Researcher: The target is a RapZ C-terminal domain-containing protein from Saccharopolyspora shandongensis, and the starting design is an 89-residue minibinder.

Target: MSGEVIFPVVLEVLTWGYNRRNGPPPHDLSVNVRWIPNPYKQPDFHDLSGLDQPVQDWVFAQPGVAAWFESLLDLLGPIVAGAETSGQRLVTVAIGCQGGHDRSVSIAIKLAEAFERAGTRTHVKHLSFVRGPR

Starting design: MKKVKSFNLKFQKGASEEAKKIAKKLLKELKKELKDVEATEIDVVAEPDGFIAVNVFEEEPAYAYILTPEERKNPKLGVERIKEFLKER

Here is the predicted structure of the unmutated complex.
């Protein structure tokens, strides 16, 4: 290596919708969050998405989600640390819900924030997201 | 060559005044530095707990970049890293 900055592992979080025919690109872990109630059925959320605070708050308020999310962090922590030790530069987690707009997006943003707080660089791609009404 | 059509500033409930100041400065710097970016819209969001998120929208995927604590203290560093992220996405 030519005397450069050595970048630690990046956690890449991909979100996608199961209503698509194709799955996400290659990834290390797949997380299905369709078990969480669909926020879209709430009338107040028809013009919102997982990028919006009310949807994020609602998703995390659903039974079991906050505890489940902490377990997801505990599961991923060693994977990211191990990847860094082994020289793997990228760890990719694919998070899917039915449409790829609400639940997966809400979880992905909070996951990325938790890892950034812990010092891990994160990148997020919302693969099924289209701006505007759906 | 496409140019960003809009830059927006958003504040979530619970965002501190410090986070709002950082988001404002970052937006100003992004407007200056993002000349050749394939995106239609960029939102800079001040969130609770000091997080600053940058959402980048295209015709297809959206991207999010979450500023690190170091970048919150030095938004110009954040701009440079966002530029790298956008080149590699």
């Amino acid at each position: 290596m030519s005397g450069e900055v050595i970048f630690p592992v990046v956690l890449e979080v991909l979100t996608w919708g199961y209503n698509r025919r194709n799955g996400p690109p290659p990834h290390d872990l797949s997380v299905n969050v369709r078990w969480i109630p669909n926020p879209y059925k709430q009338p107040d959320f028809h013009d919102l998405s997982g990028l919006d605070q009310p949807v994020q708050d609602w998703v995390f308020a659903q039974p079991g989600v906050a505890a489940w999310f902490e377990s997801l962090l505990d599961l991923l922590g060693p994977i990211v640390a191990g990847a860094e030790t082994s020289g793997q530069r990228l760890v990719t987690v694919a998070i899917g819900c039915q449409g790829g707009h609400d639940r997966s997006v809400s979880i992905a943003i909070k996951l990325a924030e938790a890892f950034e707080r812990a010092g891990t660089r994160t990148h997020v791609k919302h693969l099924s997201f289209v701006r505007g009404p759906r | 060559m496409k140019k960003v059509k809009s830059f927006n500033l958003k504040f979530q409930k619970g965002a501190s005044e410090e986070a709002k100041k950082i988001a404002k400065k970052l937006l100003k710097e992004l407007k200056k530095e993002l000349k050749d970016v394939e995106a239609t819209e960029i939102d800079v969001v001040a969130e609770p707990d000091g997080f600053i998120a940058v959402n980048v929208f295209e015709e297809e995927p959206a991207y999010a970049y979450i500023l690190t604590p170091e970048e919150r203290k030095n938004p110009k560093l954040g701009v440079e890293r966002i530029k790298e992220f956008l080149k590699e996405r």

How does it sit?

Modeller: Every structure and outcome here comes from prediction, with no laboratory measurement. The binder's fourth strand pairs with a target strand, through backbone hydrogen bonds from Ala62 to target His126 and from Ala64 to target Val124. Binder Phe51 and Ile66 rest against the target helix carrying Glu113. Around the edges, binder Glu41 and Asp43 form salt bridges with target Arg131, and Gln12 lies against target Gln53.

Researcher: Each round is compared with the parent, the best design so far. D49T changes a loop aspartate that forms a salt bridge with target Arg117. Is predicted binding up, down or flat?

Modeller: Down. The variant has no reliable docked arrangement, so its contacts cannot be read. Threonine is uncharged, and losing the attraction to the arginine is a plausible cause. Asp49 stays.

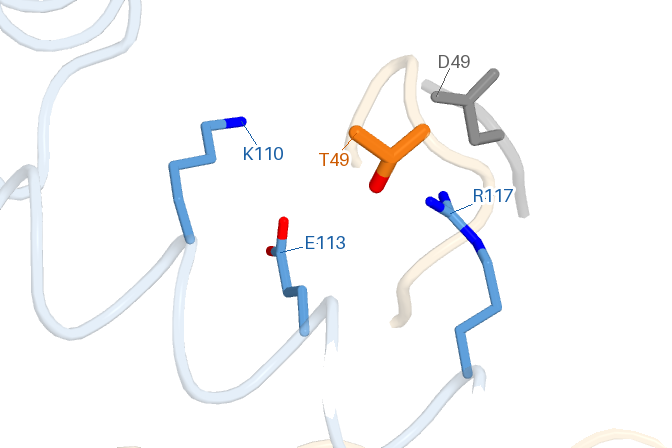
D49T laid onto the parent's pose near target Lys110, Glu113 and Arg117, with the old side chain gray, the new one orange and target residues blue. Each close-up shows one of several predicted models, with close polar atoms joined by dashes; the text follows the consensus of the predictions, so the two can differ.

Researcher: A64T is on the pairing strand, where alanine both touches target Val124 and bonds to its backbone. Would switching to this variant improve predicted binding?

Modeller: Yes, greatly. Thr64 keeps those contacts, reaches target Ile109 and hydrogen-bonds to target His126. Binder Asn55 also settles against target Leu51. Threonine favors strands and offers both a methyl and a hydroxyl, which probably suits this partly greasy, partly polar spot. This becomes the parent.

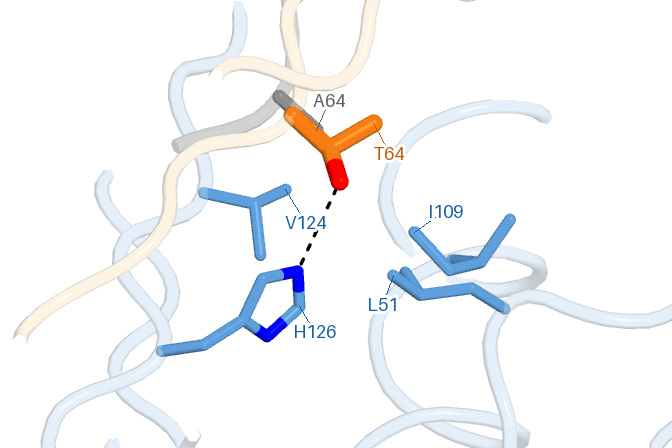
A64T with target Leu51, Ile109, Val124 and His126.

Researcher: Q12E alters the loop glutamine lying against target Gln53. Is it expected to keep, gain or lose binding?

Modeller: It is likely to lose a lot. Glu12 still touches target Gln53 and hydrogen-bonds to its backbone, but it brings a negative charge close to target Asp52. Repulsion may outweigh the added bond, and the mutation is dropped.

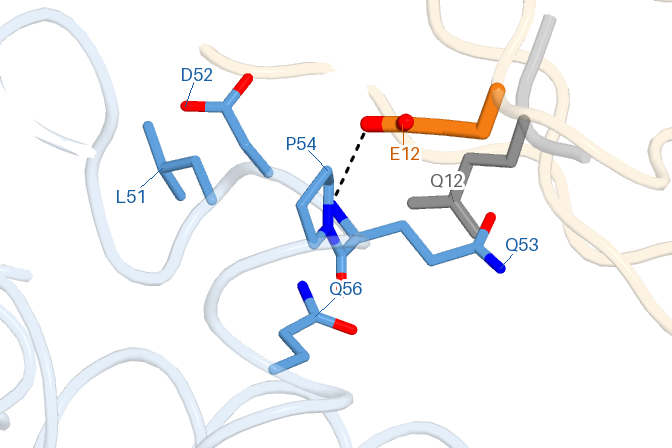
Q12E with target Leu51, Asp52, Gln53 and Gln56.

Researcher: E60Q and F85L come together. Glu60, in a loop, has a salt bridge to target Arg20 and touches target Val130, while Phe85, in the third helix, rests on target His123. Is the variant tighter or looser than the parent?

Modeller: Looser, by prediction. Gln60 keeps the valine contact without the salt bridge, and Leu85 only grazes the histidine. Binder Arg81 now meets target Arg121. Either loss could be responsible, and neither mutation is kept.

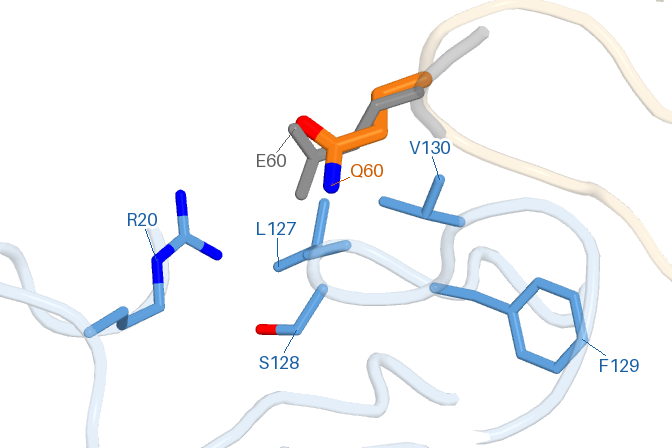
E60Q with target Arg20, Leu127, Phe129 and Val130.

Researcher: Next are F51E and T64A. Phe51, on the third strand, lies against target Glu113 and Arg117, and Thr64 contacts target Ile109, Val124 and His126. Which way does predicted binding move?

Modeller: Far down, and no dependable complex emerges. Returning to alanine undoes an earlier gain, while glutamate replaces a broad ring with an acid near target Glu113. Both could hurt, but this round cannot separate them. The parent stands.

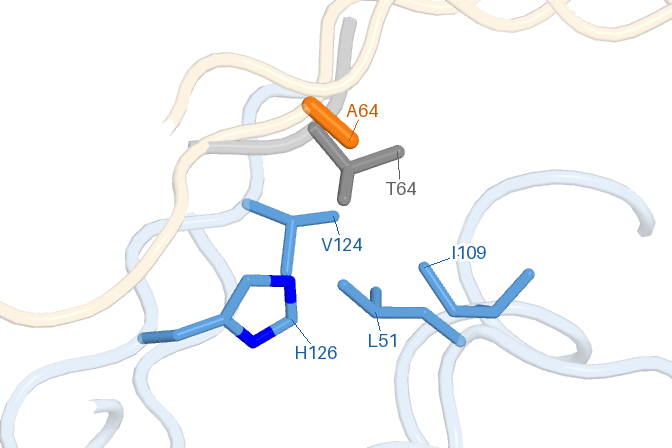
T64A laid onto the parent's pose, with target Leu51, Ile109, Val124 and His126.

Researcher: F85D, on its own, replaces the ring resting on target His123. Would adopting it improve the design?

Modeller: No, it is a predicted setback. Asp85 hardly reaches the histidine. Binder Tyr63 picks up contact with that residue and Arg81 with target Arg121, while Pro61 loses target Leu127. Since leucine also falls short of the histidine, the reach and flat face of phenylalanine seem useful. Phe85 stays.

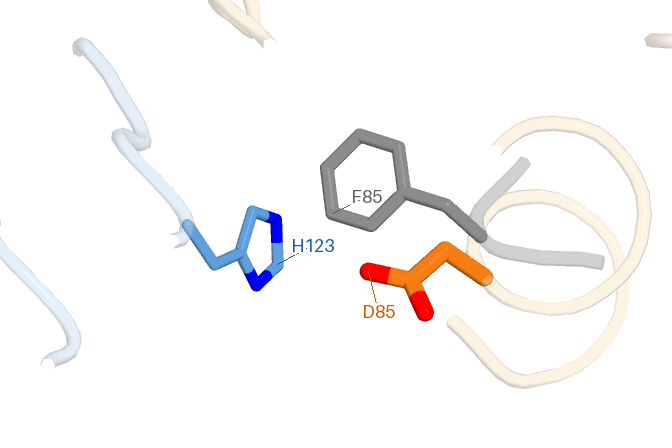
F85D with target His123.

Researcher: F51V with F85L shrinks two aromatics, the first on target Glu113 and Arg117, the second on target His123. Should we expect binding to hold, rise or fall?

Modeller: It is likely to fall sharply. Val51 touches only the glutamate, Leu85 scarcely meets the histidine, and binder Arg81 again contacts target Arg121. The drop exceeds that of the other pair containing F85L, which hints that the ring at 51 matters, though neither mutation is tested alone. Both are discarded.

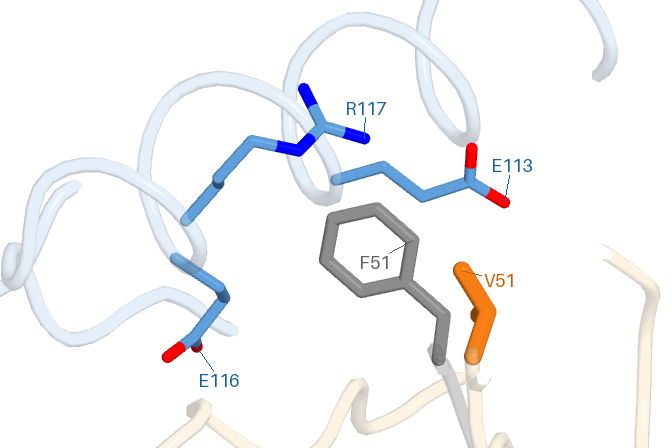
F51V with target Glu113, Glu116 and Arg117.

Researcher: E41H is on the second strand, where the glutamate pairs with target Arg131. Does it bind more tightly or more loosely?

Modeller: Much more loosely in the prediction. His41 loses the salt bridge and merely brushes target Gly132 and Pro133. A mostly neutral histidine presumably cannot replace the acid, even with binder Asp43 nearby. Glu41 remains.

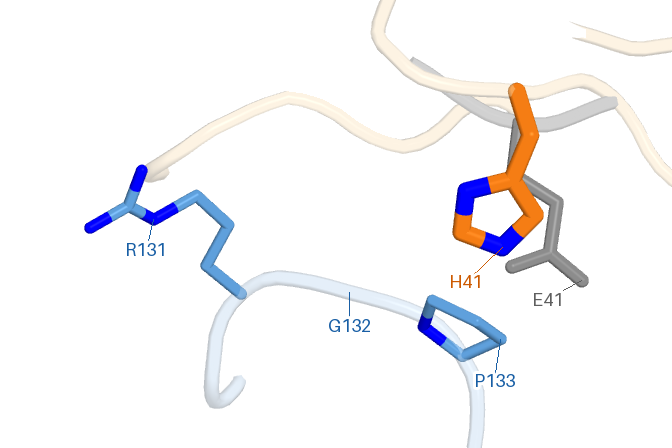
E41H with target Arg131, Gly132 and Pro133.

Researcher: T64F replaces the threonine that touches target Ile109 and Val124 and bonds to His126. Up, down or flat?

Modeller: Predicted binding is far down, with no trustworthy placement on the target. Phenylalanine lacks the hydroxyl and is probably too bulky to fit while the strands stay paired. Threonine beats both a smaller and a larger residue, so it stays.

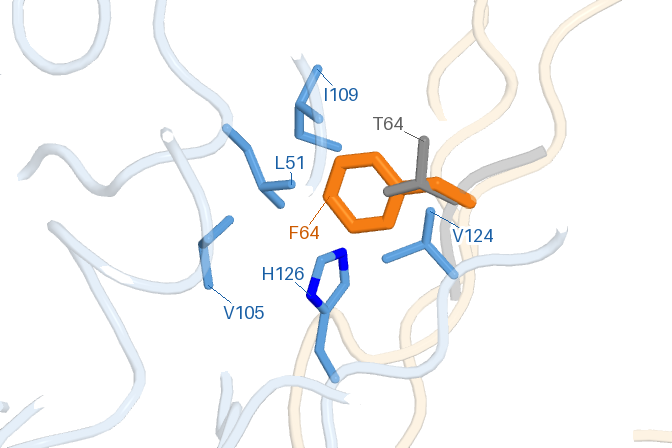
T64F laid onto the parent's pose, with target Leu51, Val105, Ile109, Val124 and His126.

Researcher: Q12R returns to the glutamine against target Gln53. Would this one be an improvement on the parent?

Modeller: No, a large predicted setback. Arg12 keeps the Gln53 contact, forms a salt bridge with target Asp52 and hydrogen-bonds to the backbone of target Leu51. Those contacts look favorable and do not explain the loss. With both charges faring badly, simple repulsion cannot be the whole story at this position. Gln12 is retained.

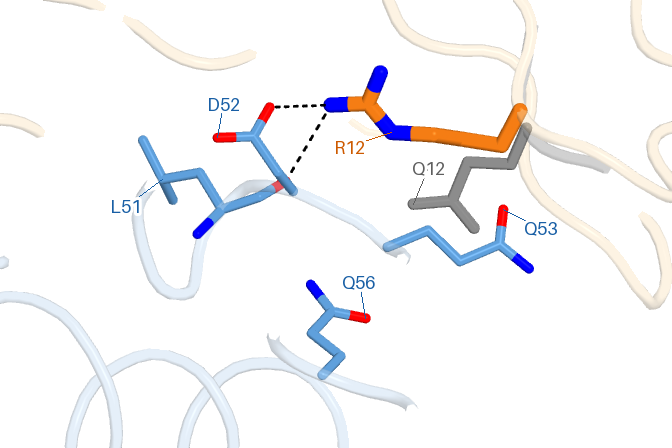
Q12R with target Leu51, Asp52, Gln53 and Gln56.

Researcher: Q12M puts methionine in place of that same glutamine beside target Gln53. Is binding expected to be kept, gained or lost?

Modeller: Likely kept, at about the same level. Met12 lies against target Gln53 as glutamine does. The position appears to accept an uncharged side chain of similar size, without needing the amide. With no clear gain, the parent is unchanged.

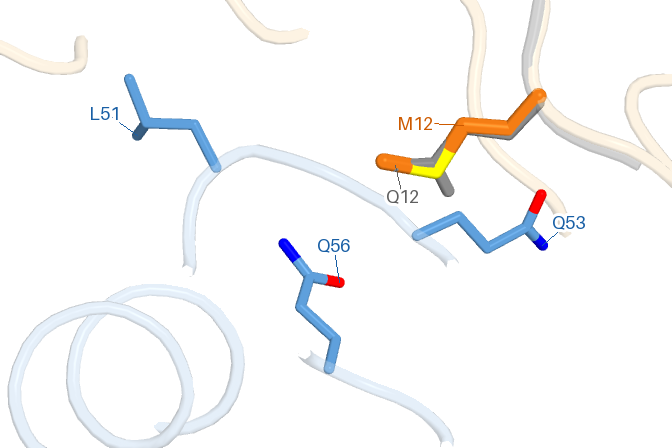
Q12M with target Leu51, Gln53 and Gln56.

Researcher: K10N changes a first-strand lysine that sits near the like charge of target Arg131. Tighter or looser?

Modeller: Predicted to be far looser, and the variant finds no convincing position on the target. Removing a repulsion might be expected to help, so that contact does not account for the result. The lysine may support the binder's strand or the local balance of charges. It stays.

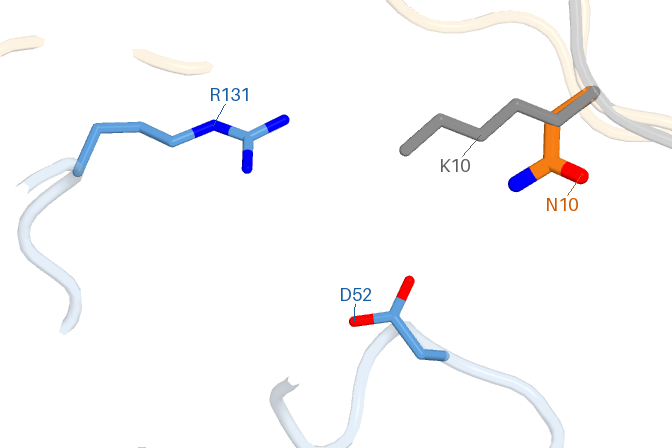
K10N laid onto the parent's pose, with target Asp52 and Arg131.

Researcher: E59P comes with P61A. Glu59, in a loop, only skims target Phe129 and Val130, and Pro61, on the fourth strand, rests on target Lys125 and Leu127. What happens to predicted binding?

Modeller: It goes far up. Pro59 still only skims the surface, but Ala61 makes a backbone hydrogen bond with target Phe129. Elsewhere, binder Ile66 gains target Ala112, Arg81 touches target Arg121 and Glu84 forms a salt bridge with it, while Glu60 loses its bridge to target Arg20. Alanine has the backbone NH that proline lacks, which may extend the strand pairing, though the credit belongs to the two mutations jointly. Both enter the new parent.

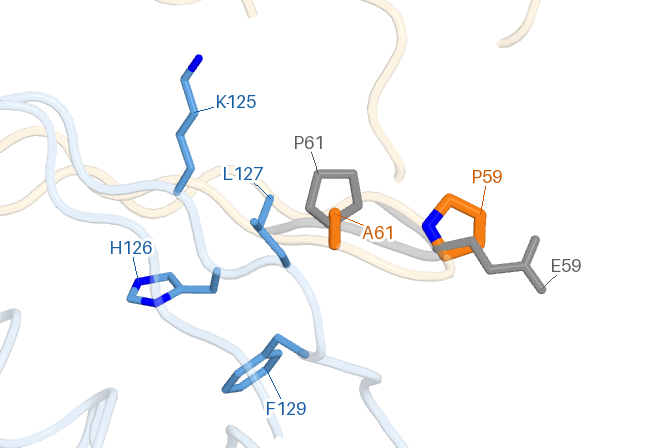
E59P and P61A with target Lys125, His126, Leu127 and Phe129.

Researcher: Now T64Y and I66Y, both on the pairing strand. Thr64 touches target Ile109 and bonds to Val124 and His126, and Ile66 sits on target Ala112, Glu113 and Glu116. Would this variant make a better parent?

Modeller: No, it is a major predicted setback, with no credible docking. Tyrosine at 64 probably crowds the site as phenylalanine seems to, so this says little about position 66 alone. Neither is kept.

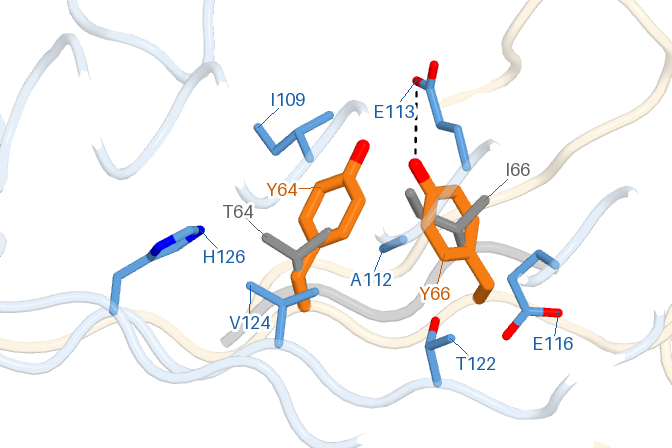
T64Y and I66Y with target Ile109, Ala112, Glu113, Glu116, Val124 and His126.

Researcher: P59L and E60K change two loop residues. Both lightly touch target Phe129 and Val130, and Glu60 also grazes target Leu127. Keep, gain or lose?

Modeller: Likely to keep about the same binding. Leu59 just brushes the valine, and Lys60 has the same faint contacts as glutamate. With the bridge to target Arg20 already gone, this loop seems tolerant even of a charge reversal. Proline at 59 also looks dispensable, pointing toward Ala61 as the source of the earlier gain. The parent stands.

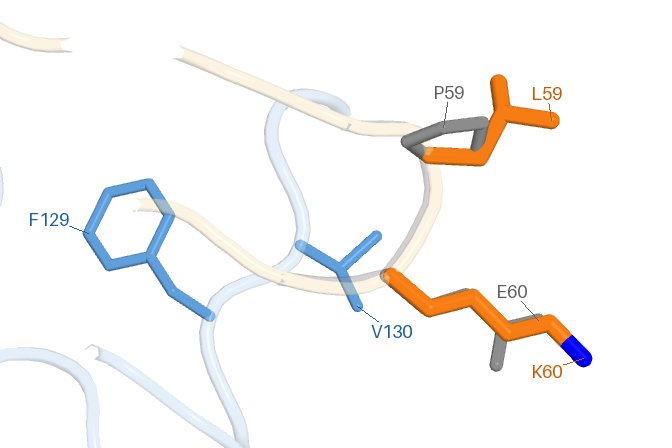
P59L and E60K with target Phe129 and Val130.

Researcher: L67E alters a loop leucine that has only marginal contact with target Glu116. Is the variant a tighter or a looser binder?

Modeller: Looser, as modelled. Glu67 is just as marginal, and binder Phe85 loses a contact with target Lys125. Direct contacts explain little here, though the acid might disturb the binder's own packing or be disfavored by the acidic target helix. Leu67 stays.

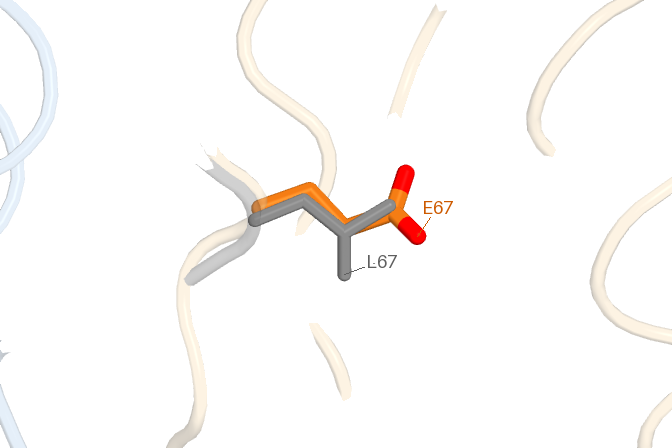
L67E, with no target residue close enough to be drawn.

Researcher: F57I is on the third strand, where the ring lies against target Leu51, Phe129 and Arg131. Is predicted binding up, down or flat?

Modeller: Up. Ile57 keeps all three partners. Binder Lys10 gains a salt bridge with target Asp52, and Lys13 a backbone hydrogen bond to target Gln53. Binder Pro48, Tyr65 and Arg81 lose contact with target Gln53, His123 and Arg121, respectively. The smaller, strand-favoring side chain may let this side of the interface settle more comfortably. It is carried forward.

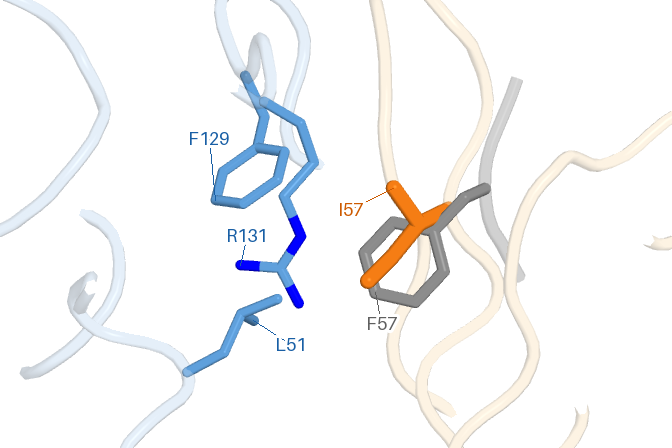
F57I with target Leu51, Phe129 and Arg131.

Researcher: Which design comes out best overall?

Modeller: The one carrying F57I, E59P, P61A and A64T. Its interface is confidently modelled, and its predicted binding is far better than that of the starting design.

Final design: MKKVKSFNLKFQKGASEEAKKIAKKLLKELKKELKDVEATEIDVVAEPDGFIAVNVIEPEAAYTYILTPEERKNPKLGVERIKEFLKER

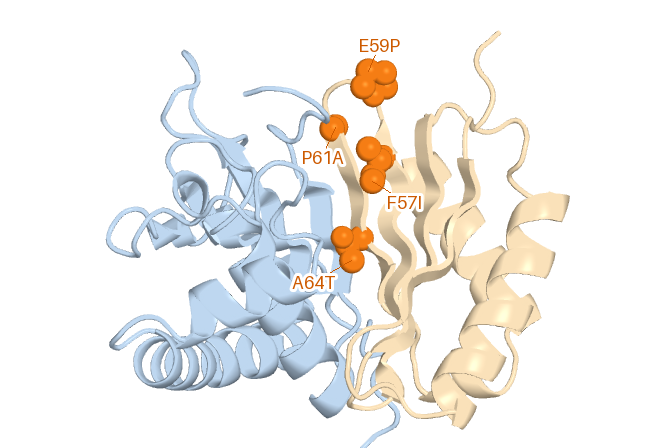
The whole final complex, with the target pale blue, the binder pale orange and side chains that differ from the start shown as orange spheres.

Researcher: So what does this target want from a binder?

Modeller: The predictions favor a paired strand at the center, with binder positions 61, 62 and 64 making backbone bonds to target Phe129, His126 and Val124. That suggests avoiding proline at 61. At 64 they favor threonine, which reaches target Ile109 and bonds to His126, over alanine or a bulky aromatic.

Around that strand, they favor isoleucine over phenylalanine at 57, against target Leu51 and Phe129, and phenylalanine at 85, against target His123. Phe51 and Ile66 cover the target helix and look worth keeping, although each is changed only alongside another mutation.

At the edges, they favor acids at 41 and 49 facing target Arg131 and Arg117, lysine at 10 near target Asp52, and uncharged glutamine or methionine at 12. Loop positions 59 and 60 appear flexible once Ala61 is present. The changes they disfavor include large rings at 64, either charge at 12, an acid at 67 or 85, and removing the charge at 10, 41 or 49.